A nanobody against a cupin domain-containing protein

A tyrosine lies on one strand of this site, with a proline just before it and a methionine on another strand nearby. The site belongs to a cupin domain-containing protein from the Terrabacteria group, and the sequence shown may be just one domain of it. All structures and outcomes here are computed predictions, and none comes from an assay.

Target: MGHQVGQQQRLIETPTVRVTRWTLPSGHGTGRHRHEHDYVVVPMTGGTLNVIDASGESTTMQQVAGEPYAGSAGVEHDVVGADSSNVVFIEVELLMR

Starting nanobody: EVQLVESGGGLVQAGGFLRLSCELRGSTFSNYIMAWFRQAPGKEREFVAGMRSITLYREFVKGRFTISRDNAKSTVYLQMSSLKPEDTAIYFCARGKNGFFSVSESEFEYWGRGTQVTVSS

Computed backbone of the complex, before any changes:
């Protein structure tokens, strides 16, 4: 993947939960990755992201601060900031089966 | 019984406008992603846009379509502008699983019967 990687900060890690803060300036992304676990995203700033799936299809997501959403294990994507301001969100991975 | 009732389709010239509506009956509304998919003849059904408070748009409609919802009316809308012949399809409304965000049709539990949109050149 040919974009700059955004900032990630591991906030909590236990045997059952892993919590990471992502900060994505415009054009910076998570890098292509496949989620091994079910997860919850909690938008902190809100803002616009481009989500590129495994097939290369792009979806624009407009997050709303404080409005969480869930995702399933097995999702593969690259998430790229597409807002004039940094987009910050918390990702909570559920490490239990 | 959960029902999704679409309306607002029709024939329009390229560059034109349409507004699709979808009412969800028989279910709570505000906590579910509501989405529009479309299916052209001979094609697989594809995600167009979805919304709870978070909004999702496929790139091919970005800037031309706006999804919105009215929780009091349990209704989701798709405002379509700058329509092109390639937007011709049956448009389906769908309700997702509670709290999940997905563009995959397998993650949507209930579907409307669809409304035809035809864009002539």
């Amino acid at each position: 993947m040919g974009h700059q990687v955004g900032q990630q900060q591991r906030l909590i890690e236990t045997p059952t939960v892993r919590v990471t803060r992502w900060t994505l300036p415009s054009g910076h992304g998570t890098g292509r990755h496949r989620h091994e676990h079910d997860y919850v995203v909690v938008p902190m700033t809100g803002g616009t992201l481009n989500v590129i799936d495994a097939s290369g299809e792009s979806t624009t997501m407009q997050q709303v601060a404080g409005e969480p959403y869930a995702g399933s294990a097995g999702v593969e994507h690259d998430v790229v900031g597409a807002d004039s301001s940094n987009v910050v969100f918390i990702e909570v991975e559920l490490l239990m089966r | 019984e959960v029902q999704l009732v679409e309306s607002g389709g029709g024939l329009v010239q390229a560059g034109g406008f349409l507004r699709l509506s979808c009412e969800l009956r028989g279910s709570t509304f505000s906590n579910y992603i509501m989405a529009w998919f479309r299916q052209a003849p001979g094609k697989e059904r594809e995600f167009v846009a979805g919304m709870r408070s978070i909004t999702l748009y496929r790139e091919f409609v970005k800037g031309r379509f706006t999804i919105s919802r009215d929780n009091a009316k349990s209704t989701v809308y798709l405002q379509m502008s700058s329509l092109k012949p390639e937007d011709t399809a049956i448009y389906f409304c769908a309700r997702g699983k509670n709290g999940f965000f997905s563009v995959s049709e397998s993650e949507f539990e209930y579907w409307g019967r669809g409304t035809q949109v035809t864009v002539s050149s």

Numbering runs sequentially along each chain, without an antibody scheme. In the starting model, the binder's CDR2 ran alongside a target strand, with its T55, Y57 and E59 forming backbone hydrogen bonds to target Q62, T60 and S58. In CDR3, G99 and F101 bonded to the backbone of target A70. Every mutation below was in the binder, and each variant was built on and compared with the best so far, the working design.

1. Y to R at position 57, E to M at position 59 and G to Y at position 99 were together predicted to bind far worse. The original residues had made backbone hydrogen bonds to target T60, S58 and A70 respectively, and the variant could not be placed with confidence. Side chains can disturb such bonds by crowding or reshaping the backbone, but no single mutation could be blamed.

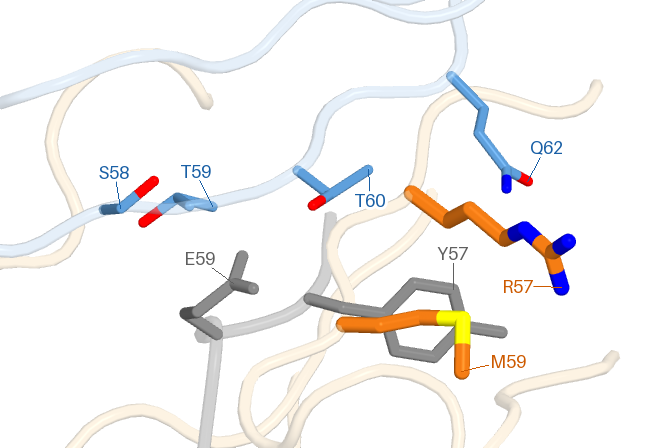
E to M at position 59 and Y to R at position 57, laid onto the earlier pose near target S58, T59, T60 and Q62, with old side chains gray, new ones orange and target residues blue. Dashes in these pictures mark polar contacts in a single prediction; a bond that most other predictions lack is treated as absent in the text.

2. A variant with R to E at position 52, R to H at position 58 and F to M at position 100 was also predicted to bind much worse. Binder R52 had bonded to the backbone of target P68, R58 to target D53 and T59, and F100 had rested on target A70. No reliable pose emerged. Losing two positive charges and adding a negative one near several target acids may have contributed.

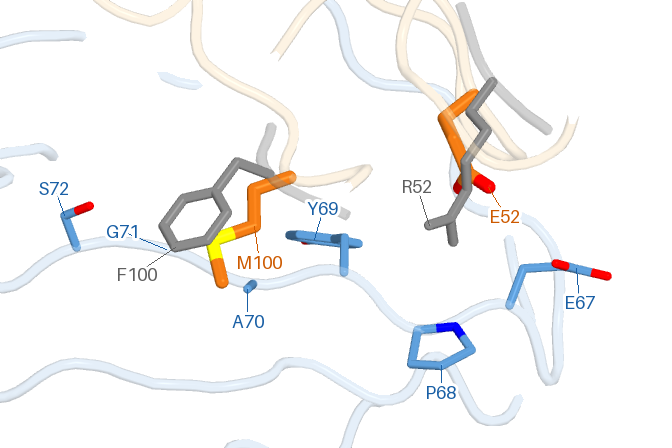
F to M at position 100 and R to E at position 52, laid onto the earlier pose beside target E67 through S72.

3. On its own, R to Q at position 52 was expected to help greatly. The glutamine only grazed target Y69 and gave up the arginine's hydrogen bond to the backbone of target P68, but binder S53 took over that bond. Binder F100 gained packing against target D38, and F101 against target A70. The shorter, neutral side chain probably let both loops settle. This became the working design.

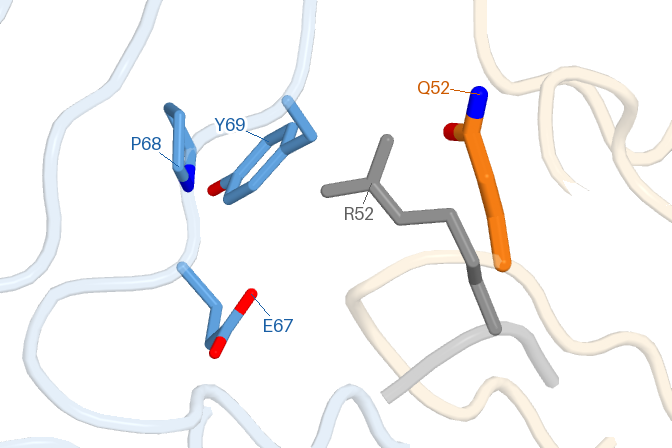
R to Q at position 52, with target E67, P68 and Y69.

4. Pairing Y to F at position 57 with R to H at position 58 was expected to hurt badly. Binder Y57 had paired with the backbone of target T60, and R58 had bonded to target T59. The variant's placement was uncertain. Histidine is shorter than arginine and mostly uncharged, a plausible cause, though the missing tyrosine hydroxyl could also have mattered.

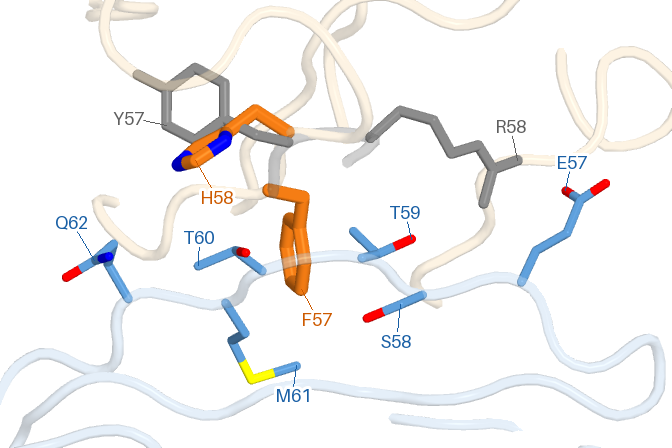
Y to F at position 57 and R to H at position 58, with target E57 through Q62.

5. I to R at position 54 was predicted to bind far worse. The isoleucine in CDR2 had packed against target M61 and Y69, whereas the arginine left the binder without a dependable pose. A long, charged side chain was probably hard to accommodate on that largely nonpolar patch.

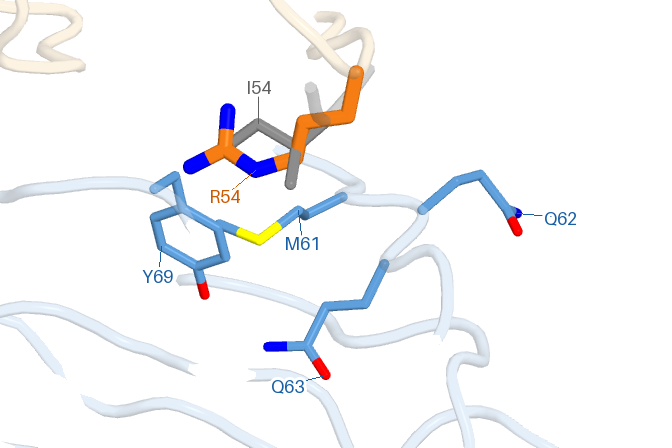
I to R at position 54, with target M61, Q62, Q63 and Y69.

6. In CDR3, F to H at position 101 and V to Y at position 103 were expected to hurt severely. Binder F101 had lain against target M61, Y69, A70 and G71 while bonding to the A70 backbone, and V103 had just brushed target T59. No convincing complex was modelled. Either a more polar ring at 101 or extra bulk at 103 could have been responsible.

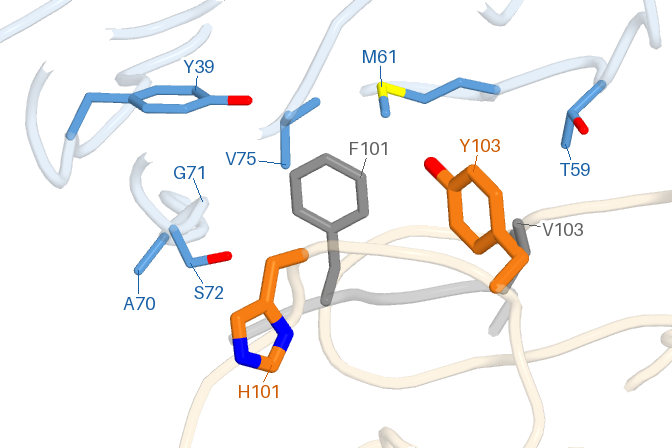
F to H at position 101 and V to Y at position 103, laid onto the earlier pose among target Y39, T59, M61, A70, G71, S72 and V75.

7. With S to G at position 53 and L to Q at position 56, the nanobody was predicted to bind better. Binder Q56 kept the leucine's packing on target T59 and M61 and added a hydrogen bond to T59, as suits an amide beside a hydroxyl. Binder G53 lost the serine's bond to target P68 and only skimmed target V64 and E67, while F101 lost its packing on target M61, A70 and G71. The new bond may have offset these losses, but the mutations were not separated. Both entered the working design.

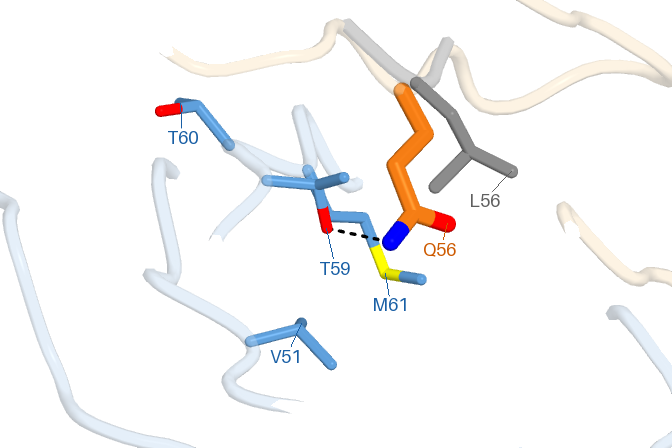
L to Q at position 56, with target V51, T59, T60 and M61.

8. G to L at position 53 with Y to P at position 57 gave a variant predicted to bind much worse. The glycine had sat lightly against target V64 and E67, the tyrosine had paired with target T60, and the variant found no trustworthy pose. Proline lacks the backbone NH used in strand pairing, and leucine may have crowded the target loop.

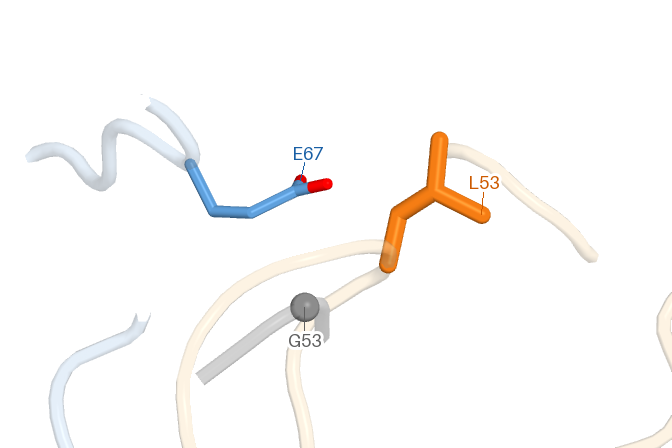
G to L at position 53, laid onto the earlier pose next to target E67.

9. Y to F at position 57 and F to I at position 100 were jointly expected to hurt a great deal. Binder F57 kept the backbone bond to target T60. However, where F100 had covered target D38, A70, G71 and S72, the isoleucine made only glancing contact with A70 and S72. That pointed to the lost ring, without clearing position 57.

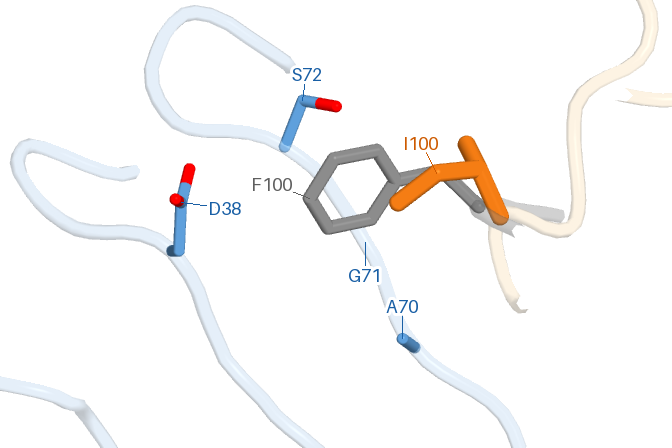
F to I at position 100, with target D38, A70, G71 and S72.

10. I to L at position 54 and T to V at position 55 were predicted to bind far worse. Binder L54 still met target M61 and Y69 but no longer Q63, and V55 kept the backbone bond to target Q62. Binder F101 lost its packing on target Y69. Altered branching or the missing hydroxyl may have mattered, but these modest contact changes did not explain so large a drop.

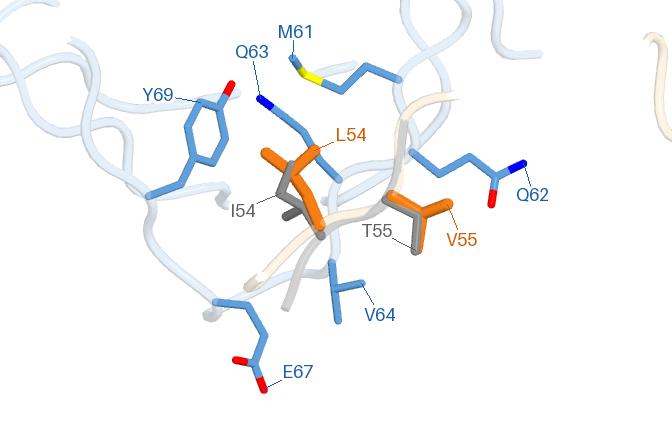
I to L at position 54 and T to V at position 55, with target M61 through V64, E67 and Y69.

11. Alone, R to S at position 58 was expected to hurt badly. In the working design the arginine now lay against target E57 and formed a salt bridge with it, while the serine hardly reached target S58 and T59. This suggested that the edge of the site rewarded a long, positive side chain.

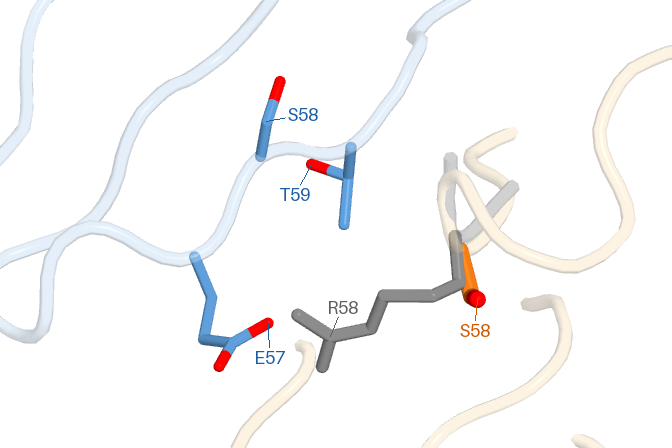
R to S at position 58, with target E57, S58 and T59.

12. F to M at position 100, this time by itself, was predicted to bind worse. Methionine kept the contacts with target D38, A70 and G71 but lost S72. A flexible chain presumably covered this surface less well than a flat ring.

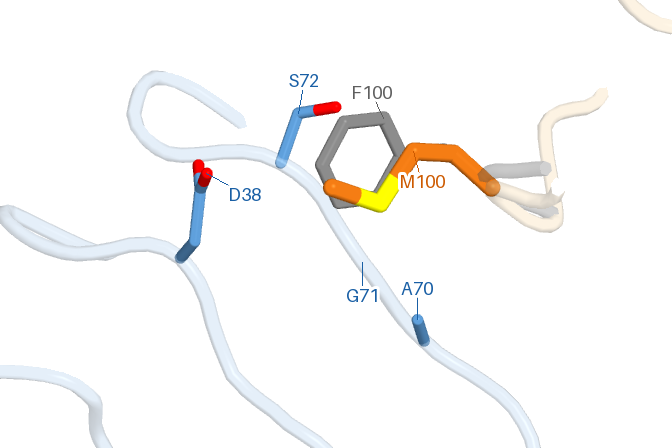
F to M at position 100, with target D38, A70, G71 and S72.

13. Together, I to P at position 33, I to Q at position 54 and G to T at position 96 were expected to help. Position 33 in CDR1 and position 96 in CDR3 had no lasting target contact before or after. Binder Q54 stayed on target M61 and Y69 but let go of Q63, and F101 lost its packing on Y69. Meanwhile binder Q52 packed against target Y69 and bonded to the A70 backbone, and G53 gained a backbone bond to target P68. CDR2 appeared better seated, though no one mutation could take the credit. All three joined the working design.

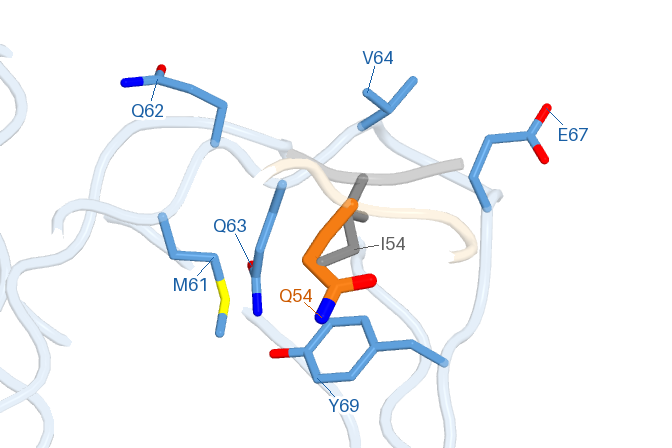
I to Q at position 54, with target M61 through V64, E67 and Y69.

14. Q to F at position 52 was predicted to bind worse. The ring still lay against target Y69 but could not replace the glutamine's hydrogen bond to target A70, and binder G53 lost its bond to target P68. Packing alone seemed insufficient here.

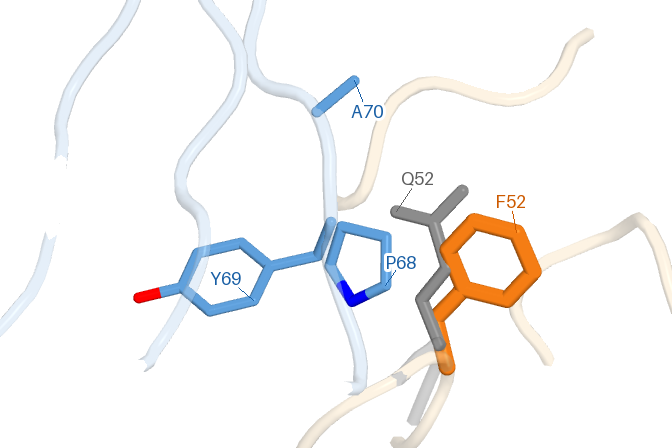
Q to F at position 52, with target P68, Y69 and A70.

15. The combination of Y to Q at position 57 and R to N at position 58 was expected to hurt. Binder Q57 preserved the backbone bond to target T60, and E59 gained a hydrogen bond to that residue. The asparagine, though, lost the salt bridge to target E57 and only brushed target S58 and T59, much as serine had. That loss was the likeliest cause.

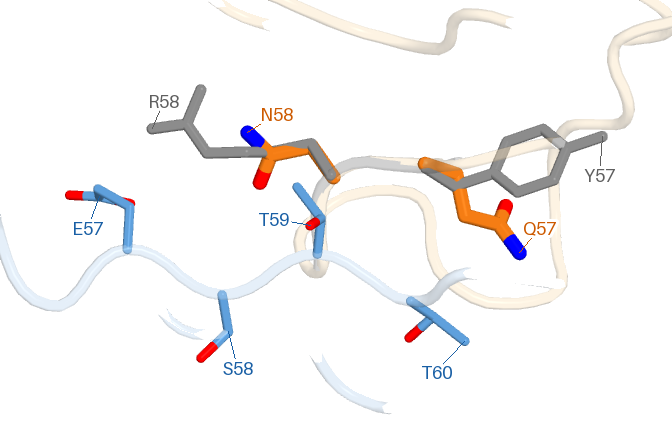
Y to Q at position 57 and R to N at position 58, with target E57 through T60.

16. A variant carrying G to Y at position 53 and Y to Q at position 57 was predicted to bind far worse. Binder Q57 again held the bond to target T60. Binder Y53 leaned on target E67 in place of the glycine's bond to P68, and Q52 lost its hold on target Y69 and A70. The bulky ring may have displaced this part of CDR2.

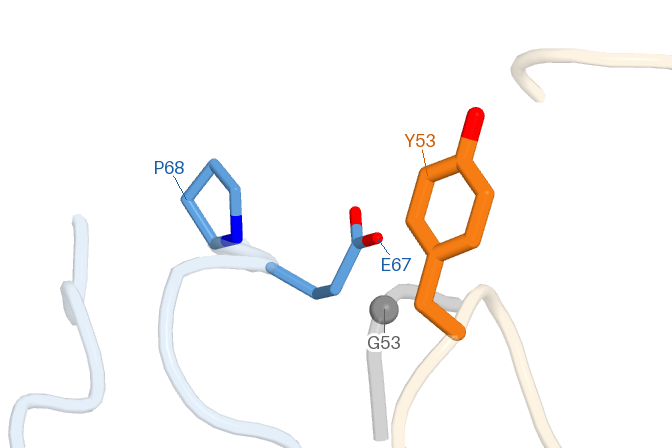
G to Y at position 53, with target E67 and P68.

17. Q to L at position 52 and Q to W at position 54 were expected to hurt. Binder W54 packed on target M61 and Y69 as the glutamine had, and F101 regained packing on target Y69, A70 and G71. But L52 kept no stable contact with the target, and G53 lost its bond to target P68. The extra nonpolar contact apparently did not repay the lost hydrogen bonds.

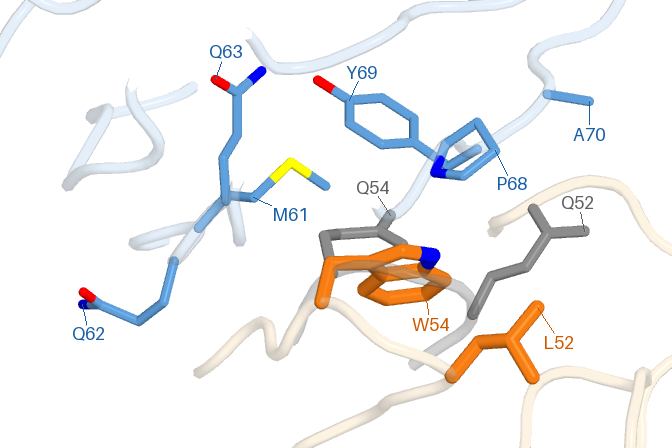
Q to W at position 54 and Q to L at position 52, with target M61, Q62, Q63, P68, Y69 and A70.

The best design was variant 13, predicted to bind far better than the start and with a confidently modelled interface. It carried P33, Q52, G53, Q54, Q56 and T96 as its mutations.

Final nanobody: EVQLVESGGGLVQAGGFLRLSCELRGSTFSNYPMAWFRQAPGKEREFVAGMQGQTQYREFVKGRFTISRDNAKSTVYLQMSSLKPEDTAIYFCARTKNGFFSVSESEFEYWGRGTQVTVSS

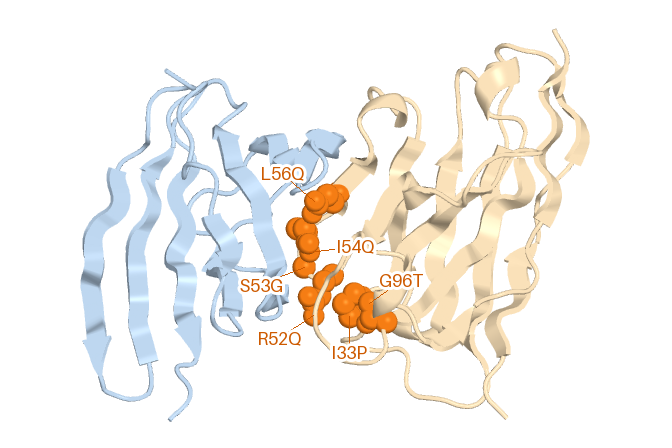
The final complex, with the target pale blue, the binder pale orange and side chains that differ from the start as orange spheres.

For this target, the predictions favored a CDR2 strand pairing with target Q62, T60 and S58 through binder positions 55, 57 and 59, with further backbone bonds from G53 to target P68 and from F101 to target A70. The clearest side-chain preferences in the binder were glutamine at 52, meeting target Y69 and A70, arginine at 58, reaching target E57, and phenylalanine at 100, covering target D38 and A70 through S72. Glycine at 53 and glutamines at 54 and 56, the latter two packing around target M61, were favored only within combinations.

The predictions argued against arginine at 54, a short neutral residue at 58 and a purely nonpolar one at 52. Bulk at 53, histidine at 101 and replacements for Y57 also fared poorly, but always alongside other mutations, so those warnings were less certain.